# Nanobody replacements against a Shinella DUF3572 protein

Our target is a DUF3572 domain-containing protein from Shinella.

Target sequence: MKRQKETPAREDADATALSILGWLAGEPELLSRFLALTGVAPGEVRNAVNDHGFLAGLVDFLMEHEPTLLAFSAATGIQPEAVVHAHAVLSGPHGGGDF

Starting nanobody, numbered sequentially along the chain: QVQLVESGGGLVQAGGSLRLSCAASGLTDSIFVMGWFRQAPGKEREFVAAILLGVFPNYADSVKGRFTISRDNSKNTQYLQMNSLKPEDTAVYYCAAGVTVFVIREEYYDYWGQGTQVTVSS

A model of the two together, with the target as the first chain:
């Protein structure tokens, strides 16, 4: 059985999710809402960034509210299409892995 | 137990540039965010810039486009490149480090340097 490894599409999606977190760090009201929805305490985020469910949750948070997605895009230069692609990759059965 | 040492402050003419450095030492593995704050005479200390995970910058509106924060992972050192300096940028600049995900408020930073003076003459 082949060892599971991340694909280029999965690596790009993870990077997009982390960019959302990086932007939320400067948006305390939005970040607080996201953390409340996930049940993750601010001090727990350091470990949570390695969790695929947490990364998918970041993308979902933007996908669920178009004005927030557009604010992220304007602030970071990351196009909404990249977030849409990250959503598709992270919510698939294996996140674009070799299954 | 983290110690932060700032350097690179000084006197510069308006329109000039300076690069501040902040070297971190001690138990640095817990640091999640590093940032810069500044305090001008008679004013409250204010947020300038921060970098989350060593890669994601955040800036105050007043410095956006003029200042760039970066980190050299090999040296546990962050830098604040300050271009197009204005007299209004005159302040003591403080390096700070925190273990949480929030970057804008000073209350989220656990460790502070002693500060370095930046003076911009007109």
């Amino acid at each position: 059985m082949k060892r599971q490894k991340e694909t280029p599409a999965r690596e790009d999606a993870d990077a997009t999710a982390l960019s959302i977190l990086g932007w939320l760090a400067g948006e305390p009201e939005l970040l607080s809402r996201f953390l409340a929805l996930t049940g993750v305490a601010p001090g727990e985020v350091r470990n949570a960034v390695n969790d695929h469910g947490f990364l998918a949750g970041l993308v979902d948070f933007l996908m669920e509210h178009e004005p927030t997605l557009l604010a992220f895009s304007a602030a970071t230069g990351i196009q909404p299409e990249a977030v849409v692609h990250a959503h598709a990759v992270l919510s698939g059965p294996h996140g674009g892995g070799d299954f | 137990q983290v110690q932060l040492v700032e350097s690179g402050g000084g006197l510069v003419q308006a329109g000039g540039s300076l690069r501040l450095s902040c070297a971190a030492s001690g138990l640095t593995d817990s640091i999640f965010v590093m940032g810069w704050f500044r305090q001008a005479p008679g004013k409250e200390r204010e947020f300038v810039a921060a970098i989350l995970l060593g890669v994601f910058p955040n800036y105050a509106d007043s410095v956006k486009g003029r200042f760039t924060i970066s980190r050299d992972n090999s040296k546990n050192t962050q830098y604040l490149q300050m271009n197009s300096l204005k007299p209004e940028d005159t302040a003591v600049y403080y390096c700070a480090a925190g273990v949480t995900v929030f970057v804008i408020r000073e209350e989220y930073y656990d460790y502070w340097g002693q500060g370095t003076q930046v003076t911009v003459s007109s």

Every structure and binding outcome here is a computer prediction, not a measurement.

1. We begin with I104L, in the binder's CDR3, and its predicted target engagement is comparable to that of the parent, our best design so far. Isoleucine rests against target G26, and leucine reaches target P28 as well, but binder V103 loses its backbone hydrogen bond with target A25. The two changes may offset each other, and the parent stays.

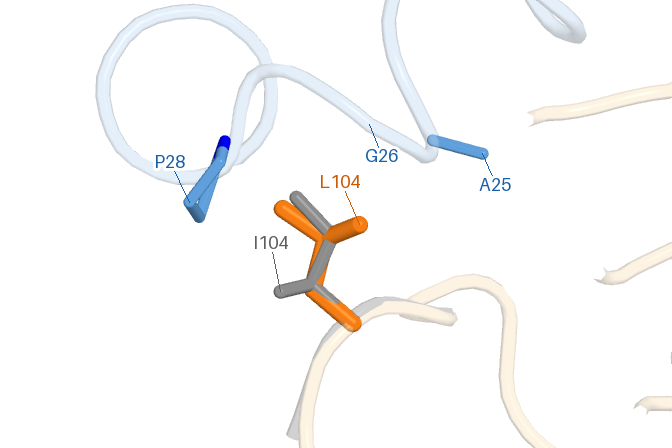
I104L beside target A25, G26 and P28, with the old side chain in gray, the new one in orange and target residues in blue. Throughout, dashed lines are the polar contacts of just the one model drawn; only those that persist from model to model count as bonds in the text.

2. If the binder undergoes T100S, its complex is predicted to form more readily. Both side chains at this CDR3 position only graze target P42. Serine keeps the hydroxyl and drops a methyl group, which might let the loop settle more easily, though the contacts don't explain the gain. This mutant becomes the parent.

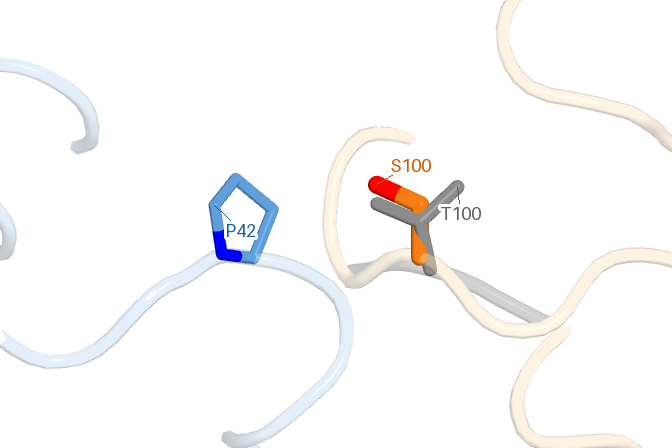
T100S beside target P42.

3. We next examine F32W, in CDR1, and the computed result is a loss in binding. Tryptophan keeps phenylalanine's contacts with target V45 and R46 and adds V49. However, binder L52 loses target L21, and binder V101 no longer rests on target P42. The larger ring may unseat other parts of the interface, and we keep F32.

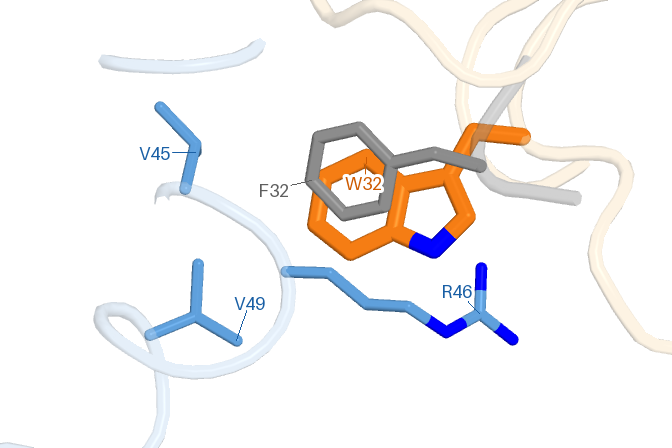
F32W with target V45, R46 and V49.

4. With V33A, also in CDR1, predicted engagement improves. Neither residue touches the target consistently, but binder N58 now lies against target G26. Any benefit is probably indirect, perhaps because the smaller side chain lets neighboring loops adjust. We carry A33 forward.

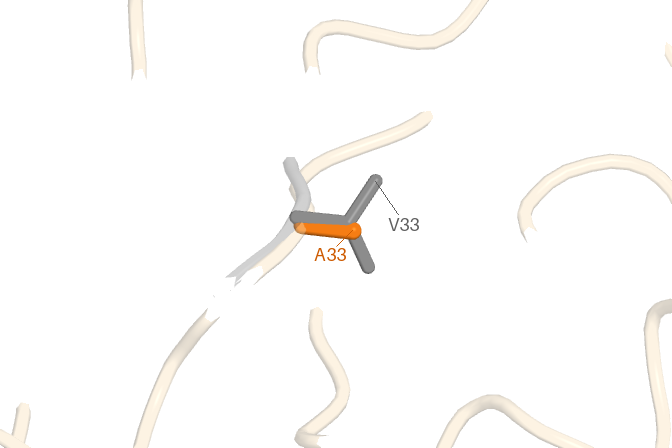
V33A, with no target residue close enough to be drawn.

5. If we make V101Y, in CDR3, the complex is expected to form far less readily. The parent's valine nestles among target L21, L31, P42 and V45, and its backbone hydrogen-bonds to that of P42. The mutant cannot be placed reliably on the target, so we can only infer that tyrosine is too large for this hydrophobic pocket. Valine stays.

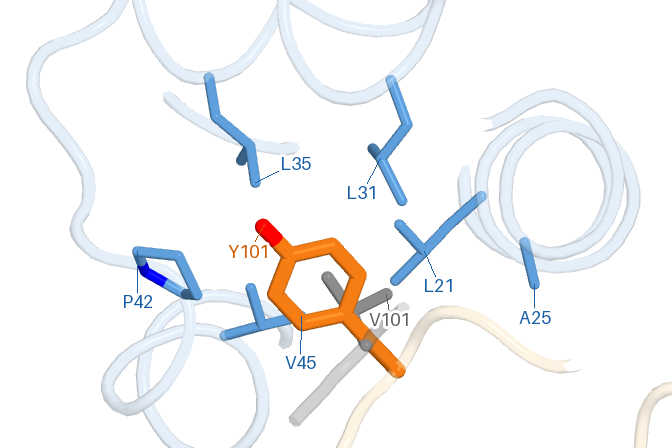
V101Y with target L21, A25, L31, L35, P42 and V45.

6. For F32Y, the modelled result is a large loss relative to the parent. Tyrosine still lies against target V45 and R46 and adds hydrogen bonds to their backbones, while binder N58 loses its packing against target G26. Taking a hydroxyl out of water may cost more here than the new bonds repay. We retain phenylalanine.

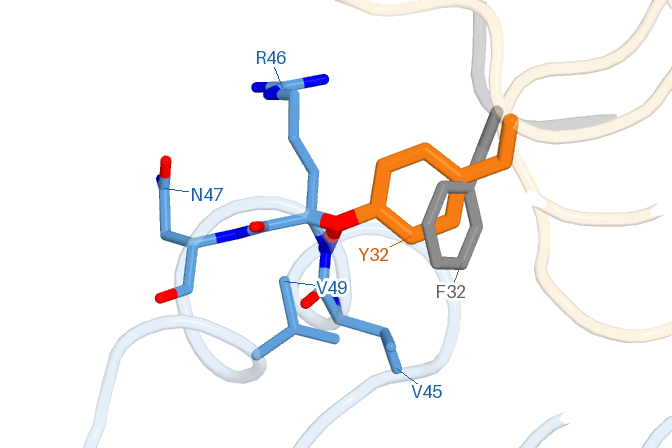
F32Y with target V45, R46, N47 and V49.

7. The predicted effect of V101F is sharply reduced engagement. No reliable bound arrangement emerges to replace valine's fit in the pocket. Phenylalanine lacks tyrosine's hydroxyl and still fares badly, which suggests that the bulky ring itself is the trouble. The parent is unchanged.

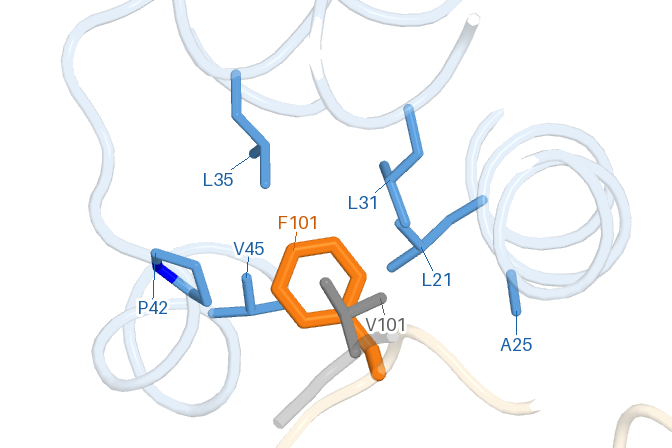
V101F with target L21, A25, L31, L35, P42 and V45.

8. If CDR2 takes N58F, the complex is predicted to form far less readily. Asparagine hydrogen-bonds to the backbone of target G22 and G26, where the absence of side chains leaves the helix accessible. Phenylalanine is larger and cannot supply those bonds. Either could matter, but the mutant's placement is too uncertain to tell. We keep N58.

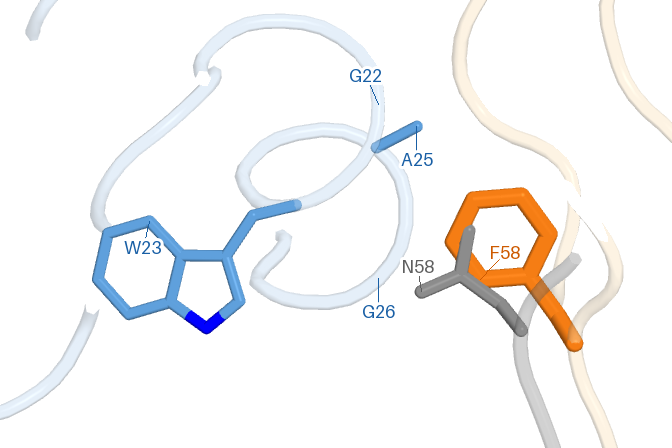
N58F with target G22, W23, A25 and G26.

9. Turning to V101I, we find a loss in computed binding. Isoleucine keeps valine's packing partners and also reaches target A25, but the backbone hydrogen bond with target P42 disappears. Even one extra carbon may lift the loop out of position, and valine again stays.

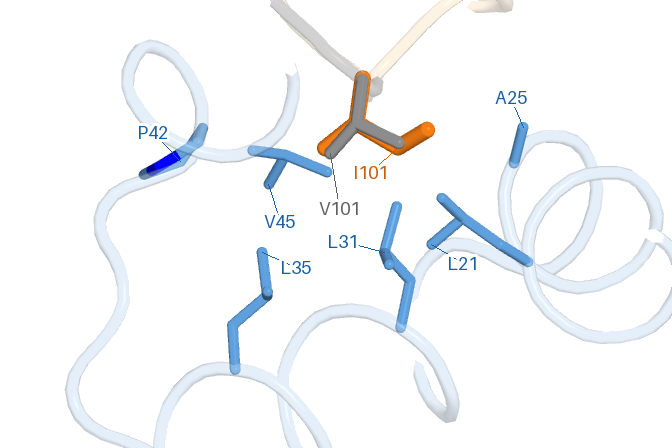
V101I with target L21, A25, L31, L35, P42 and V45.

10. With F102V, in CDR3, predicted engagement is comparable to the parent's. Phenylalanine spreads across target P28, L31, S32, L35 and P42, whereas valine touches only P42. Elsewhere, binder F32 gains target V49, and binder N58 stops resting against target G26. The ring's broad coverage appears dispensable, but this mutant does not displace the parent.

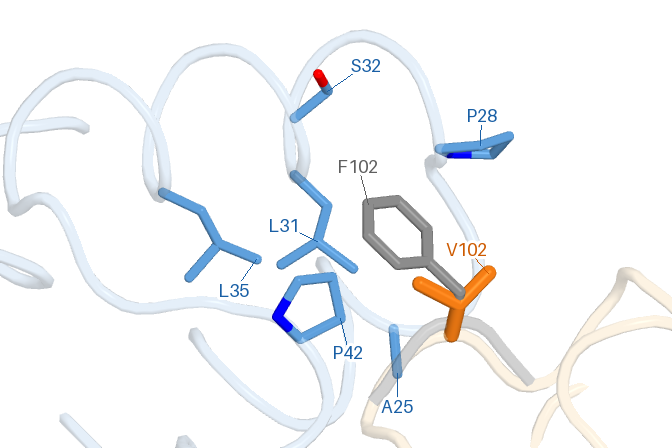
F102V with target A25, P28, L31, S32, L35 and P42.

11. If the binder undergoes F32L/V103I, its complex is expected to form about as readily. Leucine keeps the CDR1 contacts with target V45 and R46, and isoleucine keeps the CDR3 contact with target A25. Binder I31 gains a backbone hydrogen bond to target R46, while binder N58 loses its packing against target G26. These hydrophobic replacements seem tolerated as a pair, but neither is carried forward.

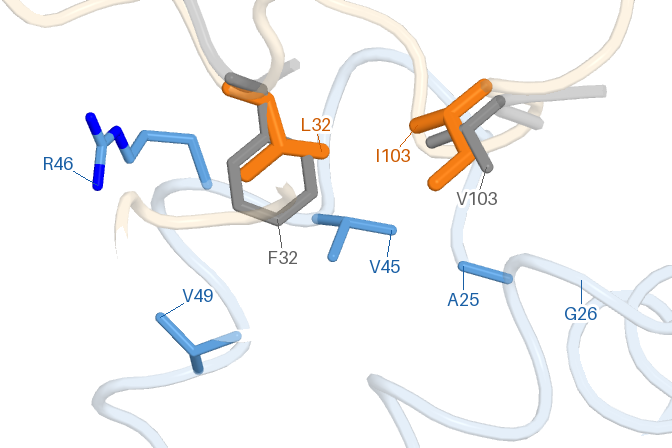
F32L/V103I with target A25, G26, V45, R46 and V49.

12. For F102L/I104T, the predicted result is a large loss in binding. L102 retains only target P28 and L31, and T104 keeps target G26 but loses P28. Binder V103 recovers its backbone bond with target A25, yet binder N58 and V101 lose their packing against target G26 and P42, respectively. Since valine is tolerated at 102, losing the ring is an unlikely explanation by itself. Threonine's polarity or leucine's shape could be responsible, and we cannot separate them. The parent stays.

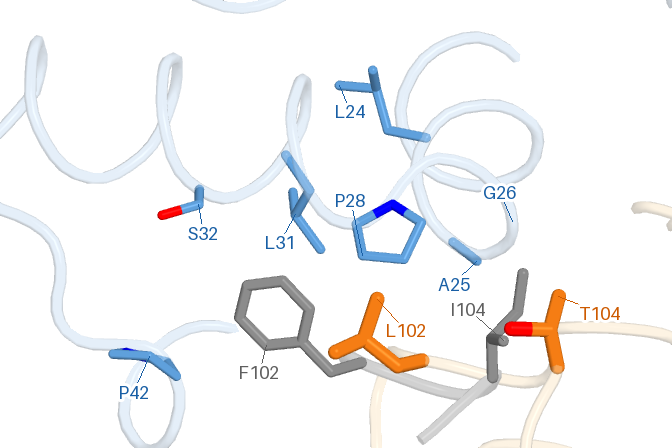
F102L/I104T with target L24, A25, G26, P28, L31, S32 and P42.

13. The modelled effect of L53M, in CDR2, is improved engagement. Leucine has no lasting contact with the target, whereas methionine reaches target V49. Its longer, flexible side chain may find hydrophobic surface that branched leucine misses, apparently outweighing the lost hydrogen bond from binder N58 to target G26. This is our new parent.

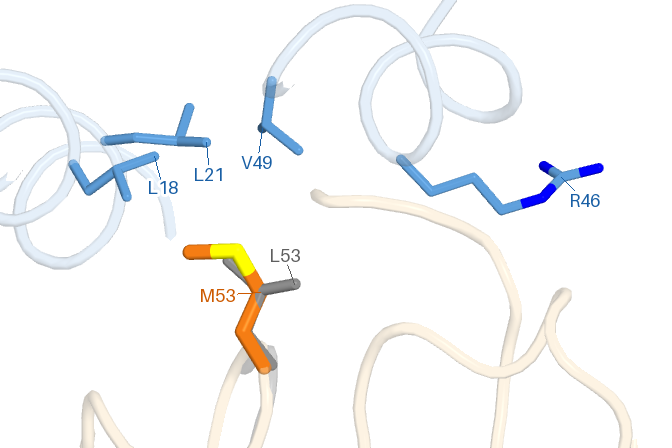
L53M with target L18, L21, R46 and V49.

14. If we combine L52I/V101F, the complex is predicted to form far less readily. In the parent, L52 in CDR2 and V101 in CDR3 both touch target L21, but the mutant has no dependable bound structure. V101F alone fares similarly on an earlier parent and could account for this, so we learn little about L52I. We keep neither.

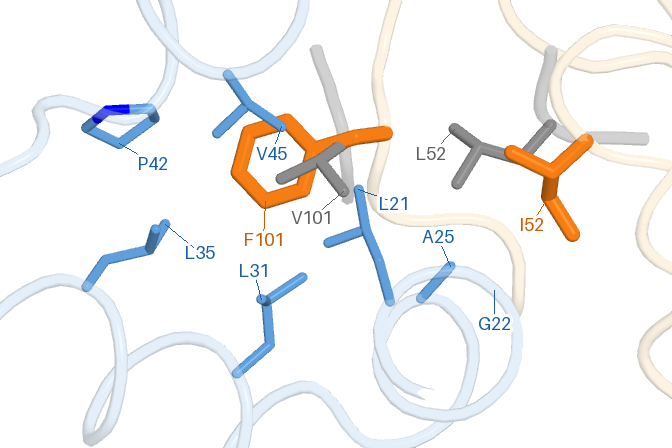
L52I/V101F with target L21, G22, A25, L31, L35, P42 and V45.

15. We examine F102V/I104L, and the computed result is a gain in binding. V102 touches only target P42, while L104 preserves the contacts with target G26 and P28. Elsewhere, binder F32 gains target V49, binder M53 gains target L18, and binder N58 recovers its hydrogen bond to target G26. A less bulky CDR3 may let the other loops seat better. Each replacement alone is roughly neutral on an earlier parent, so the benefit may depend on their pairing or on intervening replacements such as L53M. Both go forward.

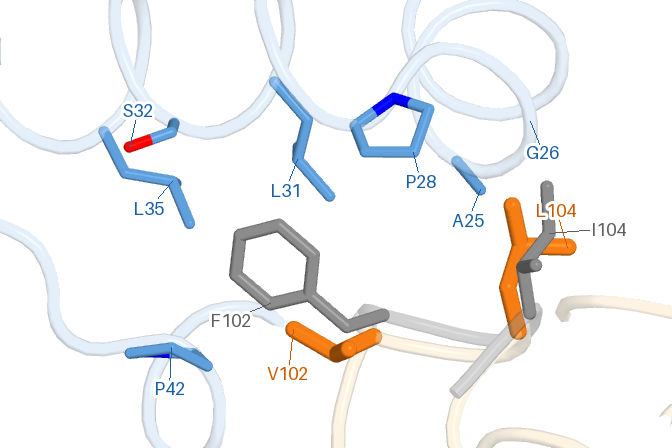
F102V/I104L with target A25, G26, P28, L31, S32, L35 and P42.

16. With V101L, predicted engagement is greatly reduced. Leucine touches target L21, A25, L31 and V45 but loses both the packing and the backbone hydrogen bond with target P42. Binder L52 also loses target L21. Once more, a larger side chain seems to shift the loop out of its seat, and we keep valine.

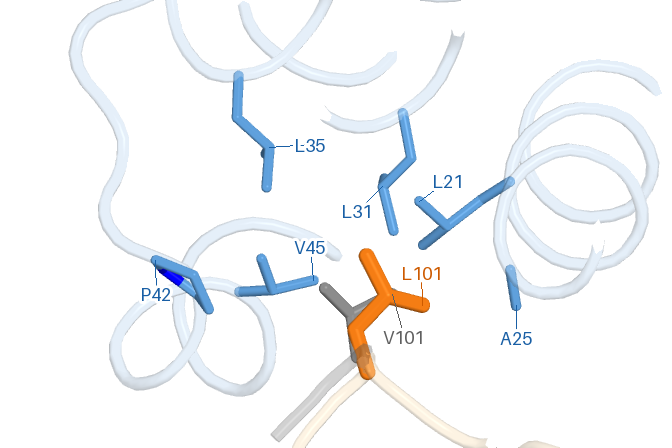
V101L with target L21, A25, L31, L35, P42 and V45.

Our best design is therefore mutant 15, which carries V33A/L53M/T100S/F102V/I104L. It is predicted to bind far better than the starting nanobody, and its interface is modelled with confidence.

Final sequence: QVQLVESGGGLVQAGGSLRLSCAASGLTDSIFAMGWFRQAPGKEREFVAAILMGVFPNYADSVKGRFTISRDNSKNTQYLQMNSLKPEDTAVYYCAAGVSVVVLREEYYDYWGQGTQVTVSS

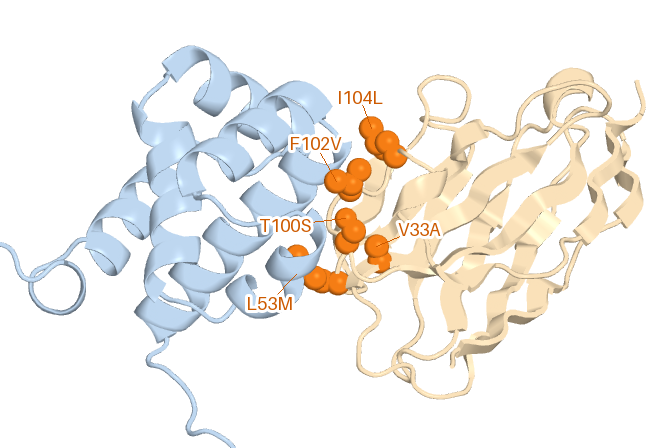
The whole final complex, with the target in pale blue, the binder in pale orange and the side chains that differ from the start as orange spheres.

So what does this target want from a binder? Most clearly, the predictions favor a compact valine at binder position 101, tucked among target L21, L31, P42 and V45. They favor asparagine over phenylalanine at binder 58, where it can hydrogen-bond to the backbone of target G22 and G26. At binder 32, they favor a moderately sized hydrophobic side chain against target V45, R46 and V49: phenylalanine serves, and leucine is tolerated alongside V103I.

Around these positions, the favored surface is largely hydrophobic. Binder L52 meets target L21, binder M53 and F56 meet target L18, and binder V102, V103 and L104 cover target P42, A25, G26 and P28. The predictions also favor small residues at binder 33 and 100, although these scarcely touch the target.

They argue against enlarging binder 101, against tryptophan or tyrosine at 32, and against the F102L/I104T pair. An added contact or hydrogen bond is no guarantee of better predicted binding, so judge each replacement by what happens across the whole interface.